The antibody Fv considered here covers a mostly helical surface of the molybdopterin synthase small subunit from an unclassified Candidatus Bathyarchaeota archaeon, along with an adjoining loop. All structures and effects come from computer prediction, and none has been measured.

Target: MFDLRVKVKAYATIRDAIGASVEVRLHEGASVKDLLNELTRSHGKSSSERVLDQSGGLLPYVKLLVNGRDIDLLNRLETKLKDGDEVALFPPVGGG

Starting Fv: VH: EVQLAESGGGLVQPGGSLRLSCAASGFTFSSYDMHWVRQVTGNGLEWVSTILSGGITFYSDSVKGRFTVSRENAKNALFLQINGLRAGDTAVYYCAREVEDSTTYIDLWGRGTLVTVSS VL: DIQMTQSPSSLSASLGDRVTITCRASQTVRNYLNWYQQKPGKAPKLLIYGASNLHIGVPSRFSGSGSGTDFTLTISSLQPEDFATYYCQQIYNIWSRTFGQGTRLEIK

Modelled complex:
């Protein structure tokens, strides 16, 4: 069941995997974790490999912003999303 | 000729450790995501761990911190280091290959290797 | 984690019967729902992938349907070799791949 629409803006190597901008539909109550899951299922495993470390956590230099706010200041991967939210993804510079 | 073969199971005391191995043959191992799935005798299947072709790992909550999945692509081998073993870890452990083709599924299972934790 | 609930837990049926097994996910898994058959002492075997796609070599009496949260496996005419336990599995969530608890099918 898809109740939310979230716009994802991707930069650098993430842009290569999913394009510069994509709309993702998520279930009610979805988190950033669910967003990354949907991107992987819609665009292949390379999208998650560019943002996750070997233990499934966010890579140290990757920035993920929800409406301009870094999720490190929120609830990290468990940060809840709302309909119309804009998410920006910045991978490590140099493809990494 | 495409197959998976698990080994390294055995009898172990609580708190002990084992290293399970899975040998892959007949396919390009490095291209596939791999899983460990276990089954307590007479009970259902339980996902244990996943390792993606790119090396990212995931674990069920029941094994996090105790189990470590790894792969050696040059040897066509998948491994599961199982530490801090408890009675609840007694099970047959299966190695499984994931295929992505329109959707995602496990198309190949090994025969399993039995881990018994003495009580 | 996405919880997978199968119904019934066990069932007895006669040869030639139409058998239906259901699987419900606690949240959407889209069509990333697989069905496996396991006979005693053997490893599981893939039957259905993507909710409704018959894996190669699986008899056409097996079929799958559903999407989102509610899924069904159907055996149109039960054969003696269909005695087994059947598992659904979601593989939508990259953080975990969960199985239903299984449905044991007994043939009378």
């Amino acid at each position: 069941m898809f109740d939310l629409r979230v716009k994802v803006k991707a930069y650098a190597t993430i842009r290569d995997a999913i394009g510069a901008s994509v709309e993702v539909r998520l279930h009610e109550g979805a988190s950033v974790k669910d967003l990354l899951n949907e991107l992987t299922r819609s665009h292949g495993k390379s999208s998650s490999e560019r943002v996750l470390d070997q233990s499934g956590g966010l890579l140290p230099y990757v920035k993920l912003l929800v409406n301009g706010r870094d999720i490190d200041l929120l609830n990290r991967l468990e940060t809840k999303l709302k309909d119309g939210d804009e998410v920006a993804l910045f991978p490590p510079v140099g493809g990494g | 000729e495409v197959q998976l073969a698990e080994s390294g199971g055995g009898l172990v005391q609580p708190g002990g450790s084992l290293r399970l191995s899975c040998a892959a043959s007949g396919f390009t191992f490095s291209s596939y995501d791999m899983h460990w799935v276990r089954q307590v005798t007479g009970n259902g299947l339980e996902w244990v761990s996943t390792i993606l072709s790119g090396g990212i790992t995931f674990y069920s909550d029941s094994v996090k911190g105790r189990f470590t999945v790894s792969r050696e692509n040059a040897k066509n081998a998948l491994f599961l280091q199982i530490n801090g073993l408890r009675a609840g870890d007694t099970a047959v452990y299966y190695c499984a290959r994931e295929v992505e083709d329109s959707t995602t599924y496990i198309d190949l299972w090994g025969r399993g290797t039995l881990v018994t934790v003495s009580s | 984690d996405i919880q997978m609930t199968q119904s019934p837990s066990s069932l007895s049926a006669s040869l030639g019967d139409r058998v239906t097994i259901t699987c419900r996910a606690s949240q959407t898994v889209r069509n990333y729902l697989n069905w496996y058959q396991q006979k005693p002492g053997k490893a599981p075997k893939l039957l259905i992938y993507g909710a409704s796609n018959l894996h190669i070599g699986v008899p056409s009496r097996f079929s799958g349907s559903g999407s989102g949260t509610d899924f069904t496996l159907t055996i149109s005419s039960l054969q003696p070799e269909d005695f087994a336990t059947y598992y659904c599995q979601q593989i939508y969530n990259i953080w975990s791949r969960t199985f239903g608890q299984g449905t044991r099918l007994e043939i009378k």

H: and L: mark heavy- and light-chain residues, numbered sequentially along each chain, and unprefixed residues belong to the target. Each design modifies the reference, meaning the best design so far, and is compared with it.

Q: What follows from H:Glu98Asp, L:Ile91Thr and L:Ile94Pro? H:Glu98 has no steady contact. In CDR-L3, the L:Ile91 backbone hydrogen-bonds to Arg41, while L:Ile94 bonds through its backbone to Asn37 and rests against Asn37 and Thr40.

A: The design ranks lower and is dropped, with no reliable placement on the target. Proline lacks a backbone NH and may disrupt the Asn37 bond, though any of the swaps could contribute.

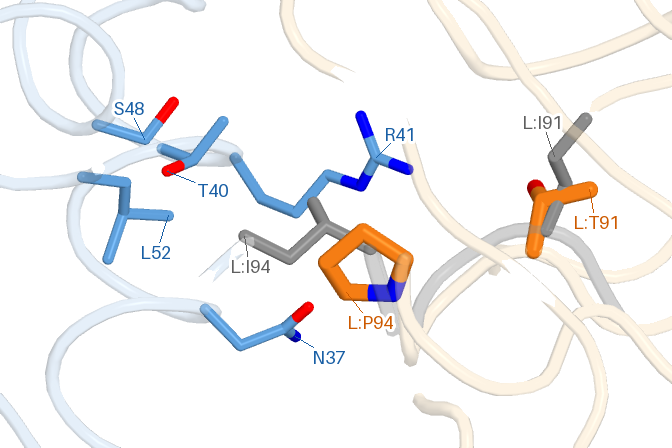
L:Ile94Pro and L:Ile91Thr, overlaid on the reference pose near Asn37, Thr40 and Arg41, with old side chains gray, new ones orange and target residues blue. Throughout, dashed lines are the polar contacts of just the one model drawn; the description keeps to bonds found in a majority of the models.

Q: In CDR-H2, H:Ser53 grazes Glu49 and H:Ile56 packs against it. What do H:Ser53Asn and H:Ile56Leu do?

A: The ranking is essentially unchanged, so the reference stays. H:Asn53 hydrogen-bonds to Lys45, H:Leu56 shifts to Leu52, Asp53 and Gln54, and L:Thr28 meets Met1. These gains may merely offset the lost Glu49 packing.

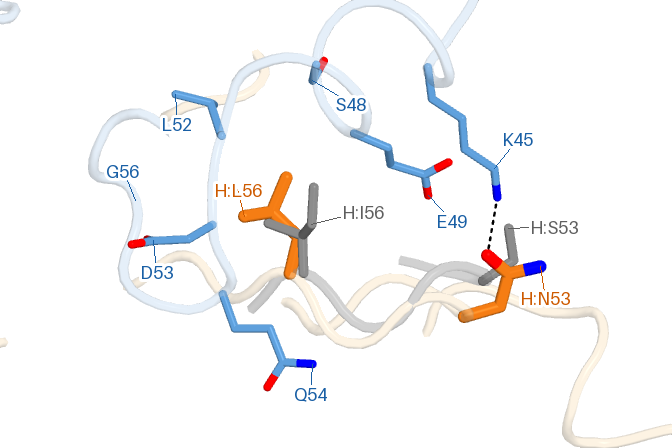
H:Ile56Leu and H:Ser53Asn beside Lys45, Glu49 and Leu52.

Q: How do H:Gly55Tyr, L:Arg30Thr and L:Tyr92Pro fare? H:Gly55 brushes Gln54, and L:Arg30 forms a salt bridge with Glu38. L:Tyr92 hydrogen-bonds to Glu38, lies against Arg41, and bonds through its backbone to Asn37 and Arg41.

A: The calculation disfavors the set, which is discarded without a dependable pose. Removing both partners of Glu38 is one plausible cause.

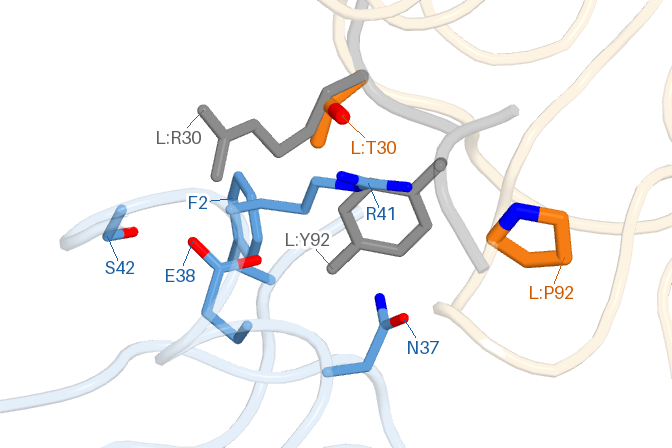
L:Tyr92Pro and L:Arg30Thr, overlaid on the reference pose near Asn37, Glu38 and Arg41.

Q: What about H:Gly55Val and L:Tyr92Phe, at the same positions facing Gln54 and the Asn37–Arg41 stretch?

A: The predicted effect is negative and the pose uncertain, so neither is kept. Phenylalanine lacks the hydroxyl to bond with Glu38, and valine may strain a turn suited to glycine.

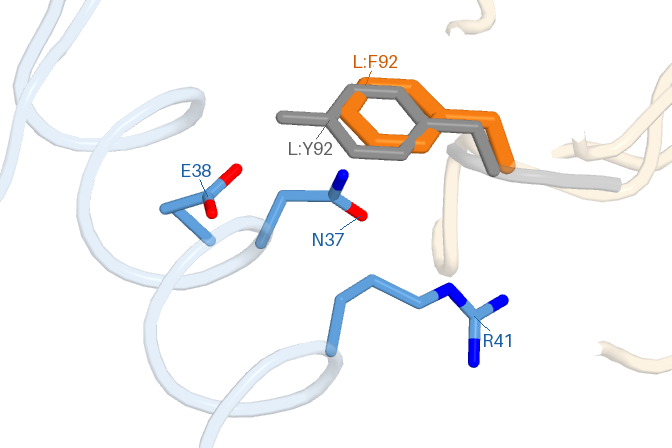
L:Tyr92Phe beside Asn37, Glu38 and Arg41.

Q: H:Leu52 and L:Asn53 have no steady contacts, while H:Ile56 leans on Glu49. What comes of H:Leu52Phe, H:Ile56Leu and L:Asn53Ser?

A: This design scores above the reference and replaces it. H:Phe52 packs against Lys45, and H:Leu56 spans Ser48, Glu49, Leu52 and Asp53. L:Ser53 stays clear of the target, and L:Tyr32 loses its bond to the Arg41 backbone. Broader packing probably helps, since an aromatic ring suits lysine's long hydrocarbon stem.

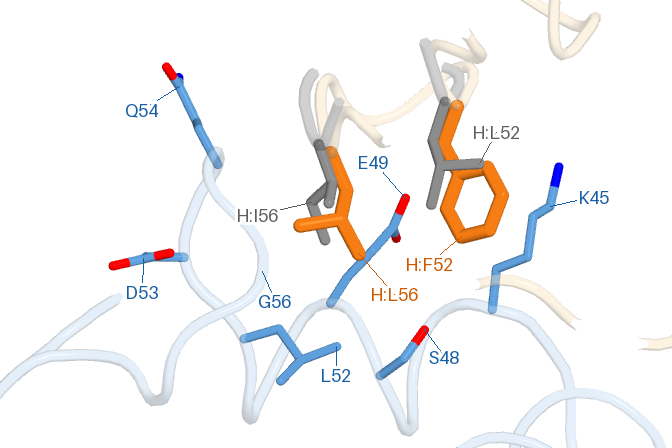
H:Ile56Leu and H:Leu52Phe near Lys45, Ser48, Glu49 and Leu52.

Q: L:Ile91 engages Arg41 only through its backbone. Does L:Ile91Leu matter?

A: The swap is expected to enhance affinity and is carried forward. The backbone bond persists and nothing is added, so the contacts do not explain the gain. Leucine may fit better within the Fv.

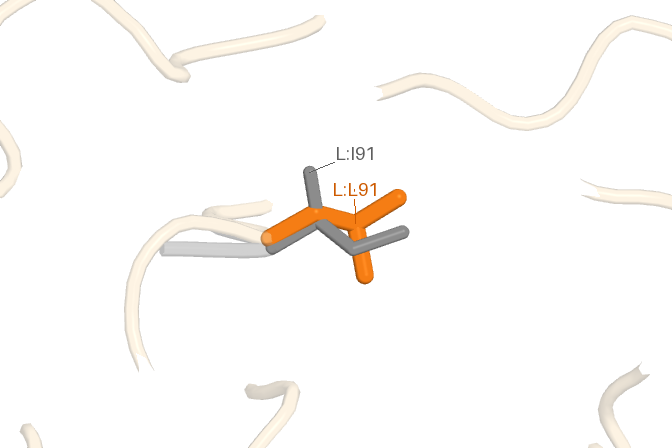
L:Ile91Leu, with no target residue close enough to draw.

Q: H:Thr57 makes two hydrogen bonds to the Gln54 backbone. L:Trp95 bonds to the Lys33 backbone and nestles among Lys33, Leu36, Leu52, Gly56 and Leu77. What is the effect of H:Thr57Ser and L:Trp95Glu?

A: The pair ranks far lower, yields no trustworthy pose and is rejected. Serine retains a hydroxyl, so the likelier cause is putting a charge in place of a large ring in a leucine-lined pocket.

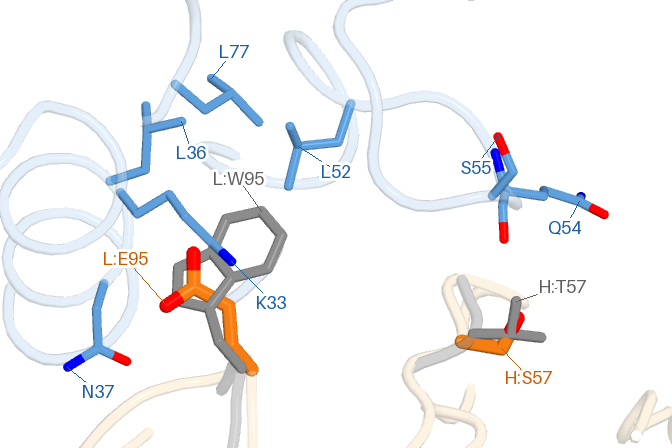
L:Trp95Glu and H:Thr57Ser, overlaid on the reference pose near Lys33, Leu36, Leu52 and Gln54.

Q: In CDR-H3, H:Thr104 just reaches Arg41. What does H:Thr104Ser change?

A: The calculation is indifferent, and the reference stands. Serine makes the same glancing contact, suggesting that the methyl group contributes little.

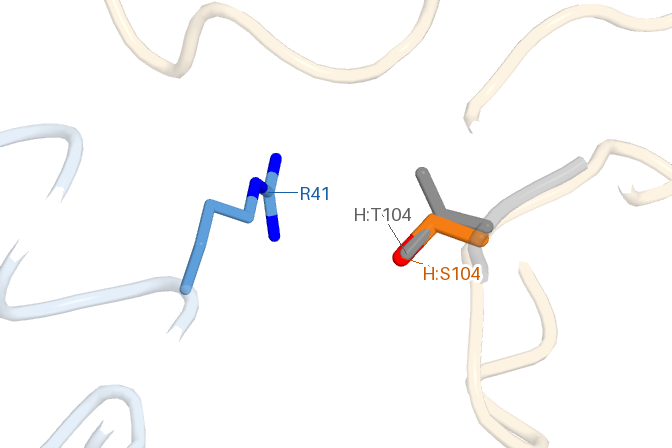
H:Thr104Ser beside Arg41.

Q: How do H:Leu56Ile, H:Thr57Ile and L:Ile94Leu compare? The old residues touch, respectively, Ser48, Glu49, Leu52 and Asp53; the Gln54 backbone; and Asn37 and Thr40.

A: The predicted effect is strongly negative, with no credible pose, and the swaps are dropped. Altered branching may spoil close fits at two sites at once, though the individual effects cannot be separated.

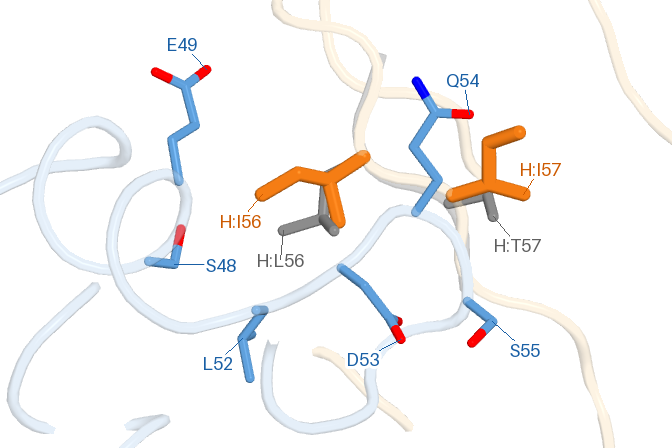
H:Leu56Ile and H:Thr57Ile near Glu49, Leu52 and Gln54.

Q: H:Ser53 now hydrogen-bonds to Lys45, H:Asp101 has no steady contact, and L:Gln27 in CDR-L1 skims His27 and Asp34. What results from H:Ser53Asn, H:Asp101Gly and L:Gln27Tyr?

A: The calculation favors this design, making it the reference. H:Asn53 keeps the Lys45 bond, and H:Gly101 remains uninvolved. L:Tyr27 packs against His27 and hydrogen-bonds to its side chain and backbone. That is a plausible source of the gain, although it is not tested alone.

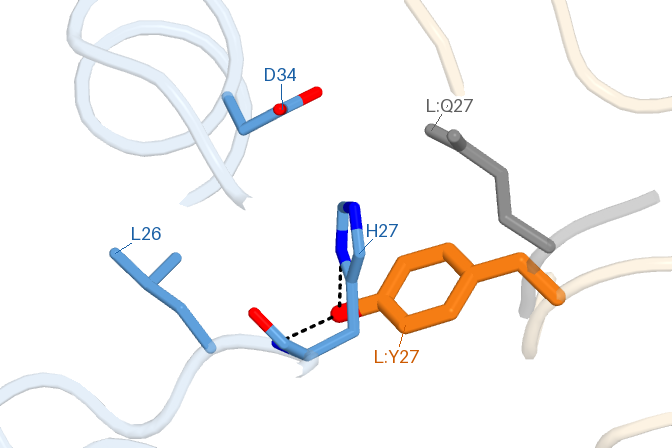
L:Gln27Tyr beside Leu26, His27 and Asp34.

Q: With H:Thr57 bonded to the Gln54 backbone and L:Tyr32 resting on Arg41, what do H:Thr57Pro and L:Tyr32Phe do?

A: The design ranks higher, and both swaps are kept. H:Pro57 gives up the hydrogen bonds and packs against Gln54, which now bonds to the H:Gly55 backbone. H:Leu56 loses Asp53, while L:Phe32 still covers Arg41. Proline may stiffen the loop usefully, and the L:Tyr32 hydroxyl had no target bond left to lose.

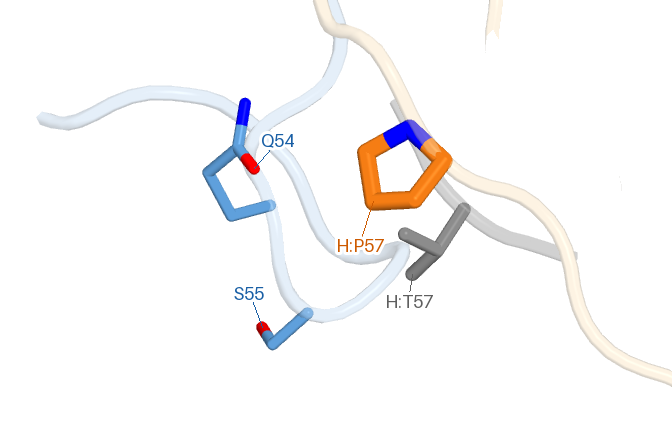
H:Thr57Pro near Gln54 and Ser55.

Q: H:Leu56 covers Ser48, Glu49 and Leu52. The L:Leu91 backbone holds Arg41, and L:Tyr92 engages Asn37, Glu38 and Arg41. What follows from H:Leu56Asn, L:Leu91Tyr and L:Tyr92Phe?

A: The set scores far below the reference and is discarded, its placement unresolved. Polar asparagine may suit the Leu52 patch poorly, tyrosine may crowd CDR-L3, and phenylalanine cannot bond to Glu38.

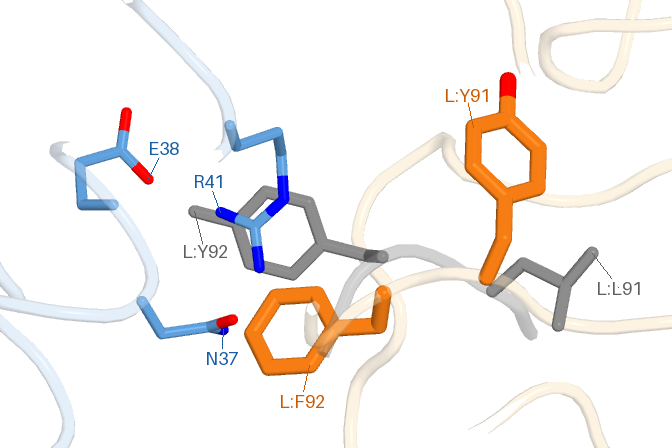
L:Tyr92Phe and L:Leu91Tyr near Asn37, Glu38 and Arg41.

Q: Starting from those same contacts, how do H:Leu56Val, L:Leu91Pro and L:Tyr92Phe fare?

A: They are expected to reduce affinity and are not kept. The backbone bonds from L:Pro91 and L:Phe92 survive, but the L:Tyr92 bond to Glu38 disappears. The shorter H:Val56 misses Ser48, and H:Gly55 releases Gln54. These losses probably add up.

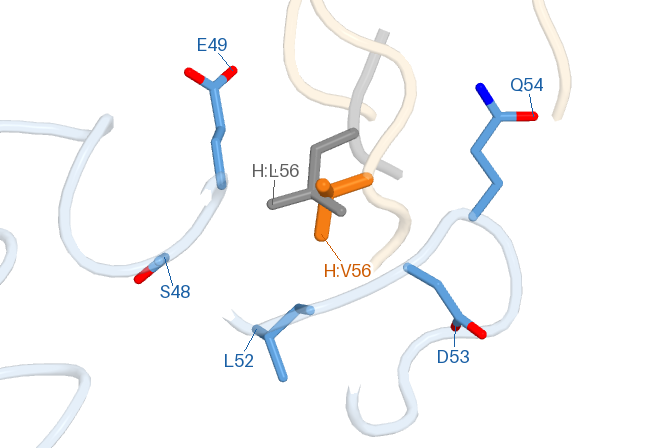
H:Leu56Val near Ser48, Glu49 and Leu52.

Q: H:Phe52 lies against Lys45 and Glu49, H:Asn53 bonds to Lys45, and L:Arg30 pairs with Glu38. What about H:Phe52Tyr, H:Asn53Glu and L:Arg30Lys?

A: The design scores about level with the reference, which stays. H:Tyr52 preserves the packing, H:Glu53 forms a salt bridge with Lys45, and L:Tyr92 settles against Glu38. However, L:Lys30 scarcely reaches Glu38, so one salt bridge seems traded for another.

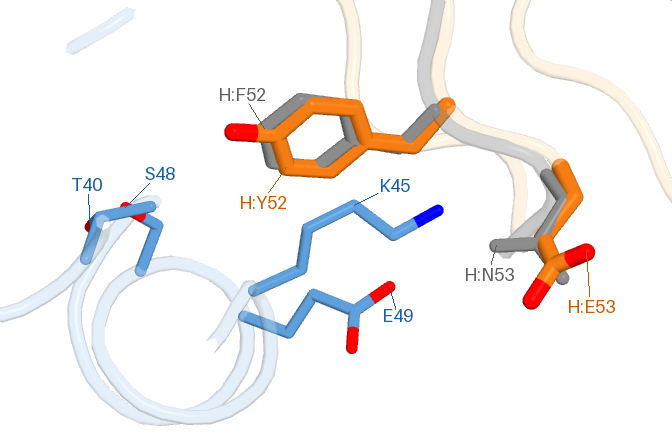
H:Phe52Tyr and H:Asn53Glu near Lys45 and Glu49.

Q: In CDR-L3, L:Arg97 sits near Arg41, another positive charge. What does L:Arg97Ile do?

A: It is heavily disfavored by the calculation and is rejected. Isoleucine makes no steady target contact, and removing the apparent repulsion does not explain the loss. The arginine may support the loop or the pairing of the two chains.

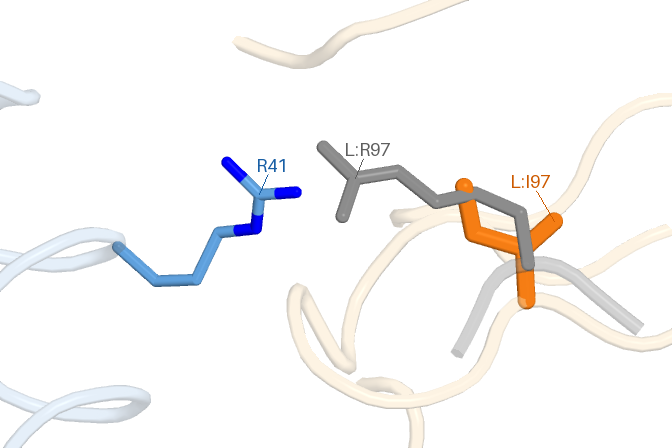
L:Arg97Ile beside Arg41.

The best design ranks far higher than the start and has a confidently predicted interface. It carries H:Leu52Phe, H:Ser53Asn, H:Ile56Leu, H:Thr57Pro, H:Asp101Gly, L:Gln27Tyr, L:Tyr32Phe, L:Asn53Ser and L:Ile91Leu.

Final Fv: VH: EVQLAESGGGLVQPGGSLRLSCAASGFTFSSYDMHWVRQVTGNGLEWVSTIFNGGLPFYSDSVKGRFTVSRENAKNALFLQINGLRAGDTAVYYCAREVEGSTTYIDLWGRGTLVTVSS VL: DIQMTQSPSSLSASLGDRVTITCRASYTVRNFLNWYQQKPGKAPKLLIYGASSLHIGVPSRFSGSGSGTDFTLTISSLQPEDFATYYCQQLYNIWSRTFGQGTRLEIK

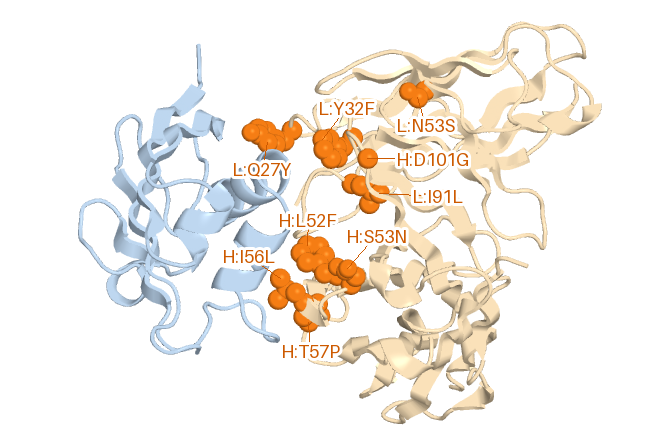
The final complex, with the target pale blue, the binder pale orange and side chains differing from the start as orange spheres.

The predictions favor an interface carried largely by CDR-L3 and CDR-H2. On the light chain, they favor L:Trp95 against Leu36 and Leu52, L:Ile94 against Asn37 and Thr40, and leucine at L:91. Glu38 is met by L:Tyr92 and L:Arg30, while aromatic rings at L:27 and L:32 cover His27 and Arg41.

On the heavy chain, they favor surrounding Lys45 with acidic H:Asp33, an aromatic ring at H:52 and a hydrogen-bonding partner at H:53. H:Gly55, H:Leu56 and H:Pro57 fit the stretch from Ser48 to Gln54.

They disfavor replacing L:Arg97 with isoleucine, despite the nearby like charge. With less certainty, because these swaps come in groups, they also disfavor a charge at L:95, loss of the L:Tyr92 hydroxyl, bulk at H:55, and a smaller or polar residue at H:56.